The target is small ribosomal subunit protein uS17 from Candidatus Spechtbacteria: MNSKITKPKKLKGIVASNKMQKTLVVVVNRLVEHPKYKKRIKISKRYKAHYDSGEFKEGDRVVIEETRPLSKDKRWRVVQE

The starting binder is a nanobody: QVQLVESGGGLVQPGGSLRLSCVDSRSFIDLFDTNWYRQAPGKERELVAALGFYDRPKYADSVKGRFTISRDNAKNTVYLQMRDLKPEDTAVYYCNLSAEGLPPPLPWGQGTQVTVSS

In silico complex, binder last:
């Protein structure tokens, strides 16, 4: 049986920090339904996202895409769009 | 980068109403807090209203009871409904996104001018 093919997950976020080489810290908010209380809750997470080129600064709106692990904590890449 | 676009300003008499729009063509407003600021001539930019998902709308004391912030996710738009406008509400109005742990709201758009005079 062939393994399931999964498309890369994309998330919308805002740049919180650009102090590391080739890496943005991005705040991503998501809305999820609480299975017990049947209401939507906001979950906020910080992601490290790789970029090869471009200029980014704190406050920029970005989209990040899931990718193969680039390091221990870096599984996301900044995408154009 | 596409910025948030403010519109809906204009010239209005005291006691009048205007509805400002903040449009986000990239559809971020349903995921982040949206703020309205204003800057009057000779004054610093000040927060007027803020809207988050779980938060009650927040307003500056000078506008409570007169301004209402709301969101229409289908139109990627946050509105600032202004009623009972006063000359001191005259300013350029700006919107931006924010969230806990983010830097100050940047970049600013061009804003929309509101002028309240006889």
């Amino acid at each position: 049986m062939n393994s399931k093919i999964t498309k890369p997950k994309k998330l919308k976020g805002i740049v919180a920090s650009n102090k590391m080489q080739k890496t943005l810290v991005v705040v991503v908010n998501r809305l999820v339904e609480h299975p017990k209380y049947k209401k939507r809750i906001k979950i906020s997470k910080r992601y490290k996202a790789h970029y090869d080129s471009g200029e980014f600064k704190e406050g920029d709106r970005v989209v990040i895409e899931e990718t193969r692990p680039l390091s221990k904590d870096k599984r996301w890449r900044v995408v154009q769009e | 980068q596409v910025q948030l676009v403010e519109s809906g300003g204009g010239l209005v008499q005291p006691g009048g109403s205007l509805r400002l729009s903040c449009v986000d063509s990239r559809s971020f407003i349903d995921l982040f807090d949206t703020n309205w600021y204003r800057q009057a001539p000779g004054k610093e930019r000040e927060l007027v209203a803020a809207l988050g998902f779980y938060d009650r709308p927040k307003y500056a004391d000078s506008v409570k009871g007169r301004f209402t912030i709301s969101r229409d996710n289908a139109k990627n738009t946050v509105y600032l409904q202004m009623r009972d406008l006063k000359p001191e509400d005259t300013a350029v109005y700006y919107c931006n996104l924010s969230a806990e742990g983010l830097p100050p709201p940047l970049p600013w758009g061009q804003g929309t001018q509101v002028t309240v005079s006889s």

The site lies mostly on the target's strands, where Gly13, Ile14, Ala16, Val27, Asn29 and Leu31 sit among the basic Lys12, Lys42 and Arg61. Numbering is sequential along each chain, without an antibody scheme. Each mutant is built on the template, the best design so far, and compared with it. All structures and binding effects here are computed estimates, not measurements.

## Mutant 1: position 53

The binder's Phe53, in CDR2, rests against target Leu31 and Lys42. Is binding gained or reduced with tryptophan in its place?

Prediction: Reduced. No reliable pose emerges, so it is only a guess that the larger ring fits poorly.

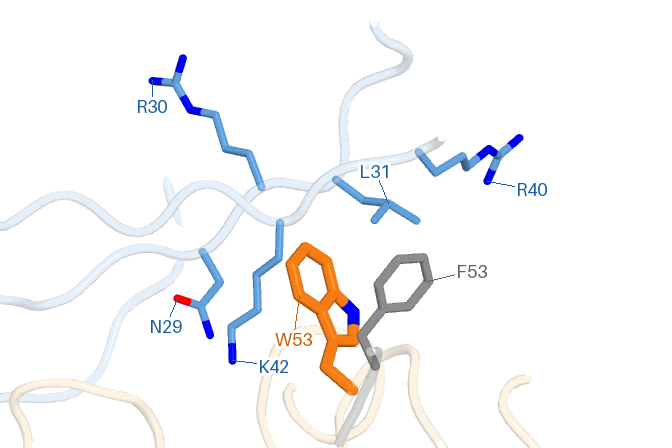
Tryptophan in place of Phe53, with the old side chain gray, the new one orange, and target residues including Leu31 and Lys42 blue. Each close-up shows one of several predicted models, with close polar atoms joined by dashes; some don't hold up in repeat predictions, and the text doesn't count them.

## Mutant 2: positions 26 and 54

Binder Arg26, in CDR1, hydrogen-bonds to target Lys12 and Arg61. Tyr54, in CDR2, touches target Ile41 and Lys42. Can proline in place of Arg26, with alanine in place of Tyr54, be regarded as beneficial?

Prediction: No, the pair is detrimental. The binder cannot be placed with confidence, and neither swap can be blamed alone.

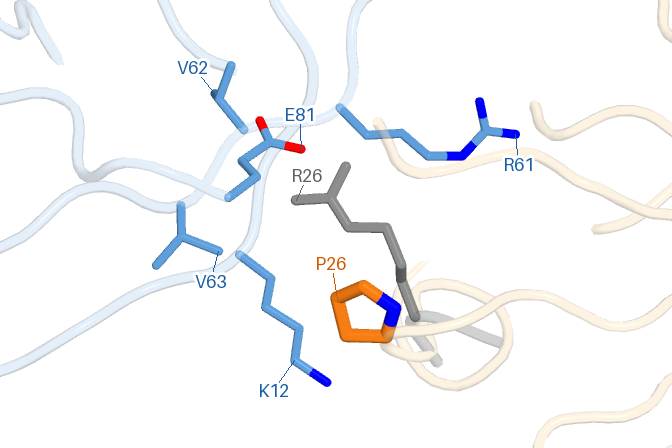
Proline in place of Arg26, near target Lys12, Arg61 and Val63.

## Mutant 3: position 54

Besides packing, the binder's Tyr54 hydrogen-bonds to the backbone of target Lys42. Is binding lower or higher with aspartate in place of Tyr54?

Prediction: Higher, and this mutant becomes the template. Asp54 gives up the hydrogen bond and the Ile41 contact but stays against Lys42, whose positive charge probably suits a carboxylate.

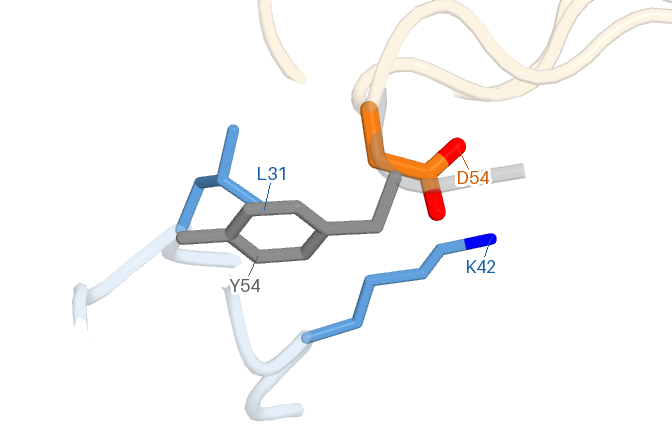
Aspartate in place of Tyr54 near target Leu31 and Lys42, with the old binder laid onto the new pose.

## Mutant 4: positions 32 and 53

Binder Phe32, in CDR1, covers target Gly13, Ile14 and Asn29, while Phe53 meets target Asn29, Leu31 and Lys42. True or false: leucine in place of Phe32, with aspartate in place of Phe53, changes binding very little.

Prediction: False; binding deteriorates sharply. There is no trustworthy pose, but removing both rings plausibly costs much nonpolar packing.

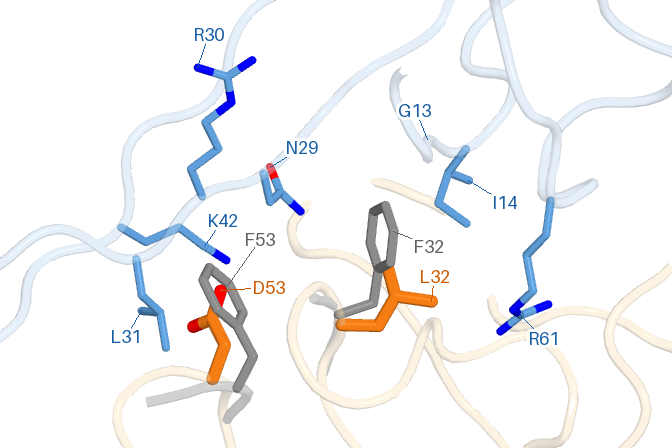
Leucine in place of Phe32 and aspartate in place of Phe53, near target Ile14, Asn29, Leu31 and Lys42.

## Mutant 5: positions 56 and 105

Arg56 in CDR2 grazes target Arg40, and Pro105 in CDR3 has no lasting contact. With lysine in place of Arg56 and alanine in place of Pro105, does the mutant bind less well than the template?

Prediction: No, about as well, and the template stays. Lys56 has no stable partner and Ala105 meets target Gly59, apparently minor changes at the rim.

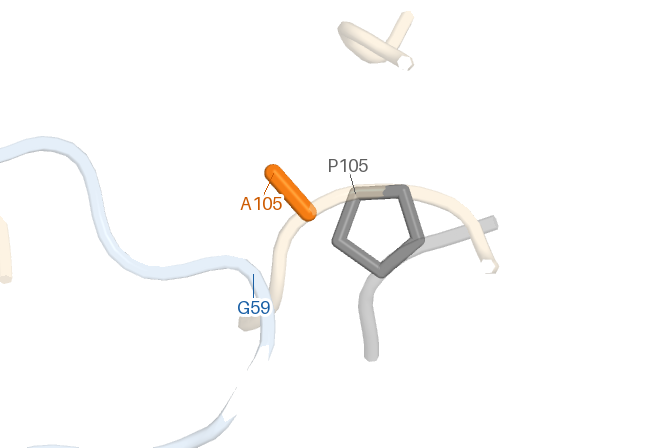
Alanine in place of Pro105, beside target Gly59.

## Mutant 6: position 106

Leu106 in CDR3 makes no consistent target contact. True or false: with methionine in its place, the mutant binds less tightly.

Prediction: False; binding is roughly equal. Met106 also fails to engage the target, which likely explains the tie. The swap is not kept.

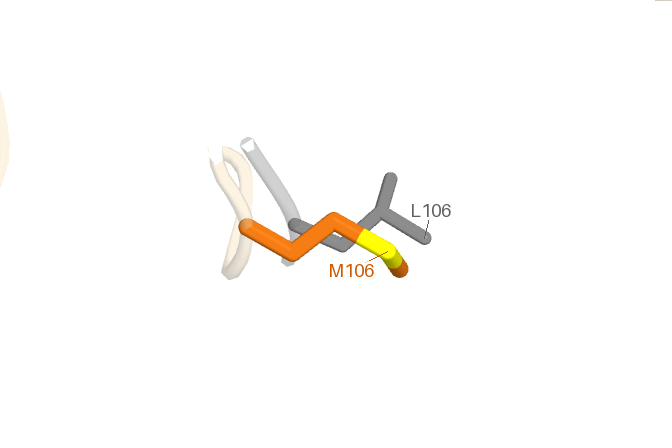
Methionine in place of Leu106, with no target residue near enough to draw.

## Mutant 7: positions 32 and 106

Binder Phe32 lies over target Gly13, Ile14 and Asn29, whereas Leu106 has no regular partner. Is binding gained or reduced with leucine in place of Phe32 and methionine in place of Leu106?

Prediction: Reduced. Leu32 touches target Ile14 and Arg61, and Met106 brushes Arg61. The lost Gly13 and Asn29 contacts may matter, as may a broken salt bridge between binder Asp33 and target Lys42.

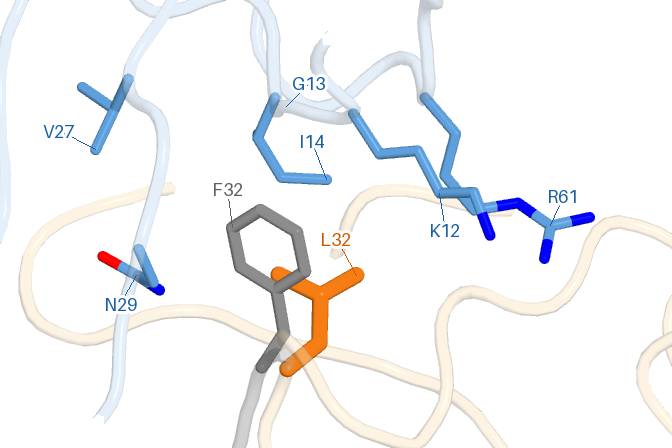
Leucine in place of Phe32, near target Gly13, Ile14, Asn29 and Arg61.

## Mutant 8: position 105

The binder's Pro105 has no steady hold on the target. Can alanine in its place, on its own, be regarded as beneficial?

Prediction: No, it is inconsequential, and the template stands. Ala105 only skims target Gly59, presumably too lightly to count.

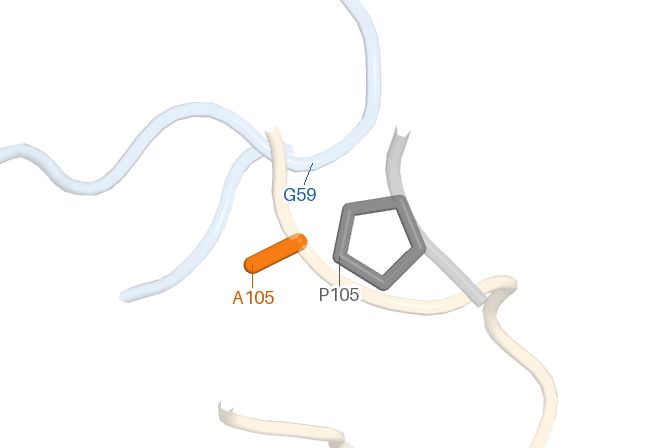
Alanine in place of Pro105, with target Gly59.

## Mutant 9: position 32

The ring of binder Phe32 spans target Gly13, Ile14 and Asn29. Is binding lower or higher with leucine in place of Phe32 as the only swap?

Prediction: Much lower. Leu32 keeps just Ile14. A flat ring probably covers the backbone exposed at glycine better than a branched chain can. The contacts do not clearly explain why the loss is milder alongside Met106.

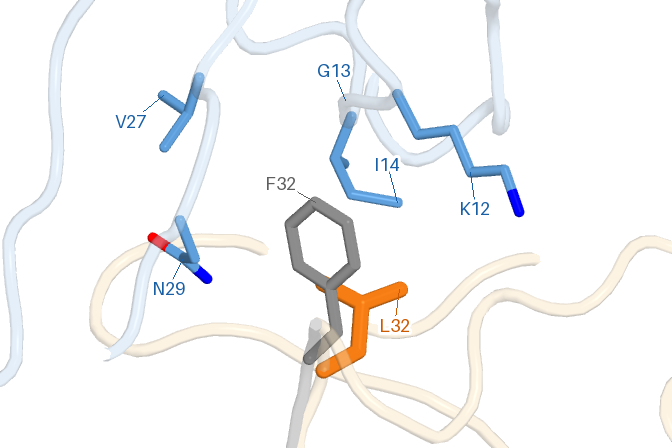
Leucine in place of Phe32, near target Gly13, Ile14 and Asn29.

## Mutant 10: position 27

Ser27 in CDR1 makes a backbone hydrogen bond to target Lys12. True or false: glutamate in place of Ser27 changes binding very little.

Prediction: False; binding deteriorates. Glu27 keeps that bond and adds a salt bridge to Lys12, so the contacts do not explain the loss. A new charge pair guarantees nothing.

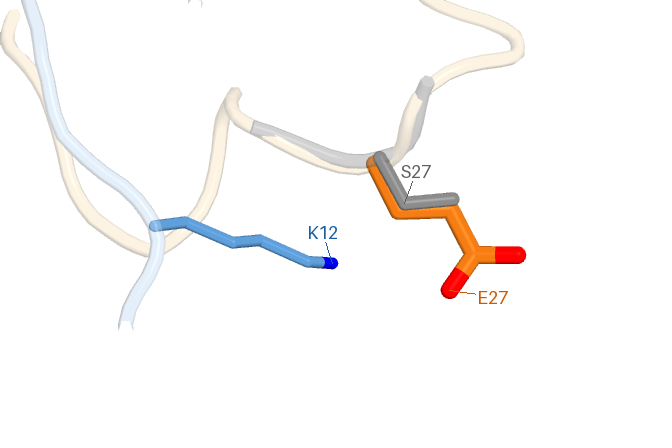
Glutamate in place of Ser27, beside target Lys12.

## Mutant 11: position 31

The binder's own Leu31, in CDR1, leans on target Lys12 and makes a backbone hydrogen bond to Asn29. With isoleucine in its place, does the mutant bind less well?

Prediction: Yes, less well. Both contacts persist, leaving the cause unclear, though branching nearer the backbone might strain the loop.

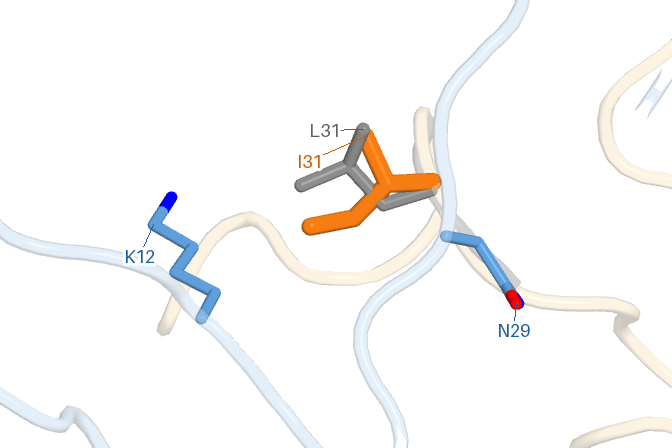
Isoleucine in place of binder Leu31, near target Lys12 and Asn29.

## Mutant 12: positions 102 and 107

In CDR3, Leu102 sits on target Ile14, Ala16 and Val27, while Pro107 lacks a lasting contact. True or false: with aspartate in place of Leu102 and alanine in place of Pro107, the mutant binds less tightly.

Prediction: True. Neither new residue holds the target, although binder Ala99 gains a backbone hydrogen bond to target Asn29. A charge likely suits that nonpolar patch poorly, but neither swap is tested alone.

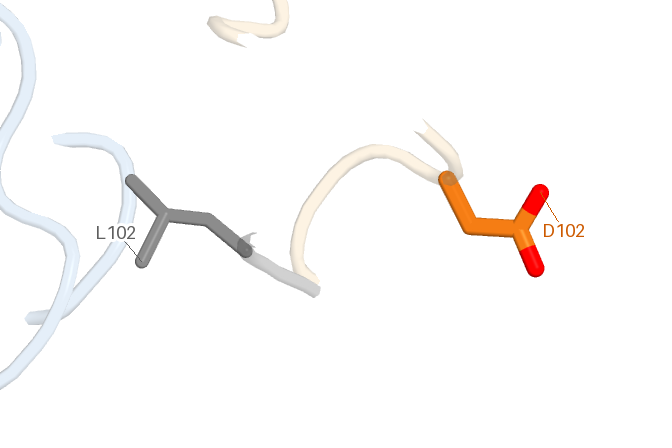
Aspartate in place of Leu102, with the old binder laid onto the new pose and no target residue near enough to draw.

## Mutant 13: position 28

Phe28 in CDR1 nestles against target Lys12, Gly13 and Arg61. Is binding gained or reduced with histidine in place of Phe28?

Prediction: Greatly reduced. His28 retains only Arg61, and the pose shifts. Binder Val2, Asp24 and Arg26 lose polar bonds to Arg61. New contacts, from binder Arg26 to target Asp60 and from binder Leu31 to target Ile14 and Arg61, do not compensate. The larger, nonpolar ring seems to anchor this region.

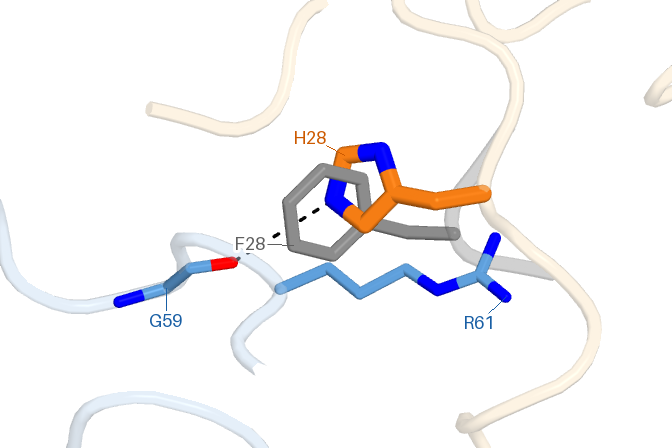
Histidine in place of Phe28 near target Gly59 and Arg61, with the old binder laid onto the new pose.

## Mutant 14: positions 102 and 105

Binder Leu102 contacts target Ile14, Ala16 and Val27, and Pro105 has no firm partner. Is binding lower or higher with valine in place of Leu102 and alanine in place of Pro105?

Prediction: Higher, and both swaps enter the template. Val102 meets target Ala16 and Glu58, Ala105 meets Gly59, and binder Ala99 now reaches Ile14. Smaller residues may let CDR3 settle differently. Since Ala105 alone is neutral, the gain probably needs valine, either by itself or in partnership.

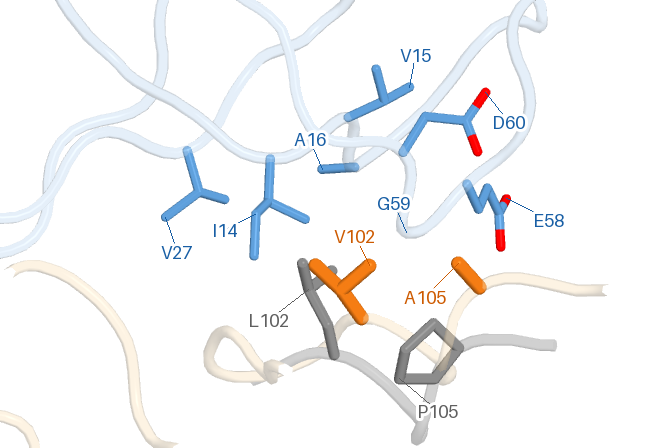
Valine in place of Leu102 and alanine in place of Pro105, near target Ile14, Ala16, Glu58 and Gly59.

## Mutant 15: positions 28 and 31

Binder Phe28 now touches target Lys12, Gly13, Arg61 and Val62, and binder Leu31 still engages Lys12 and Asn29. True or false: histidine in place of Phe28, with phenylalanine in place of Leu31, changes binding very little.

Prediction: False; binding deteriorates severely. No dependable pose is found. His28 is damaging alone, and a ring at position 31 apparently cannot rescue it.

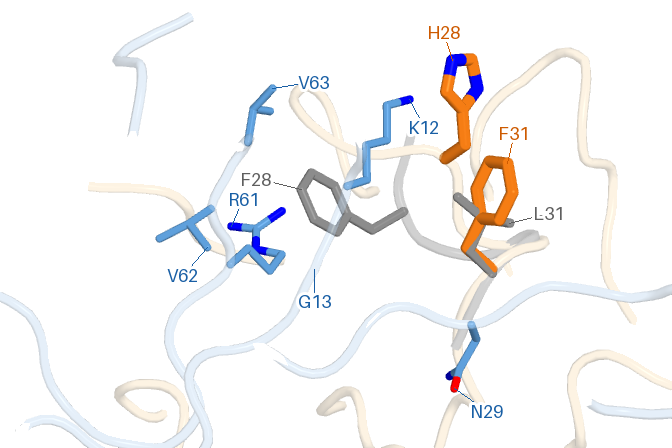
Histidine in place of Phe28 and phenylalanine in place of binder Leu31, laid onto the earlier pose near target Lys12, Gly13, Asn29 and Arg61.

## Mutant 16: position 53

Binder Phe53 lies against target Asn29, Leu31 and Lys42. With glutamate in its place, does the mutant bind less well?

Prediction: Yes, far less well. Glu53 hardly reaches Lys42. Binder Asp54 loses its packing on that lysine, and binder Arg26 loses contacts with target Arg61, although the two chains' Leu31 residues now meet. Charge seemingly cannot replace the ring's packing.

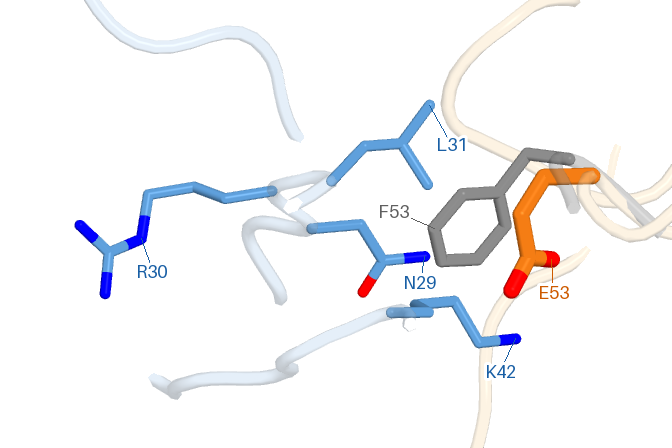
Glutamate in place of Phe53, near target Asn29, Leu31 and Lys42.

## What the predictions favor

The best design carries aspartate in place of Tyr54, valine in place of Leu102 and alanine in place of Pro105: QVQLVESGGGLVQPGGSLRLSCVDSRSFIDLFDTNWYRQAPGKERELVAALGFDDRPKYADSVKGRFTISRDNAKNTVYLQMRDLKPEDTAVYYCNLSAEGVPPALPWGQGTQVTVSS

It is predicted to bind far better than the start, with moderate confidence in the modelled interface.

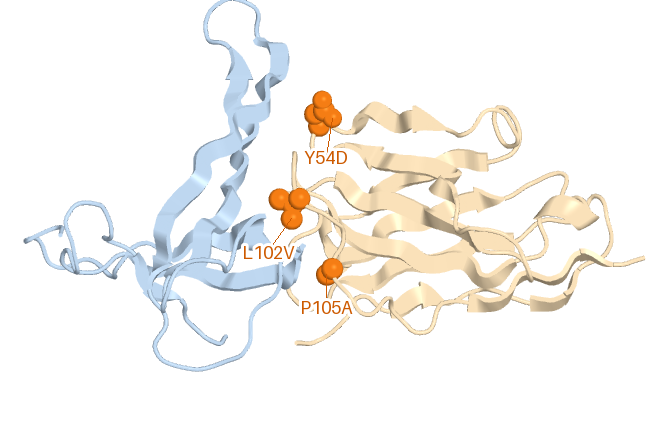
The final complex, with the target pale blue, the binder pale orange and the changed side chains as orange spheres.

The predictions favor phenylalanine at binder positions 28, 32 and 53. The first two cover the target strand around Gly13, and the third covers target Asn29, Leu31 and Lys42. Around them, acids pair with the target's bases in the final model: Asp24 with Arg61, and Asp33 and Asp54 with Lys42. In CDR3, compact nonpolar residues do best, with Val102 and Ala105 together.

The predictions argue against histidine at binder position 28, leucine at 32, tryptophan or an acid at 53, and probably an acid at 102. They also favor keeping the binder's Ser27 and Leu31, where even swaps that preserve the local contacts fare worse.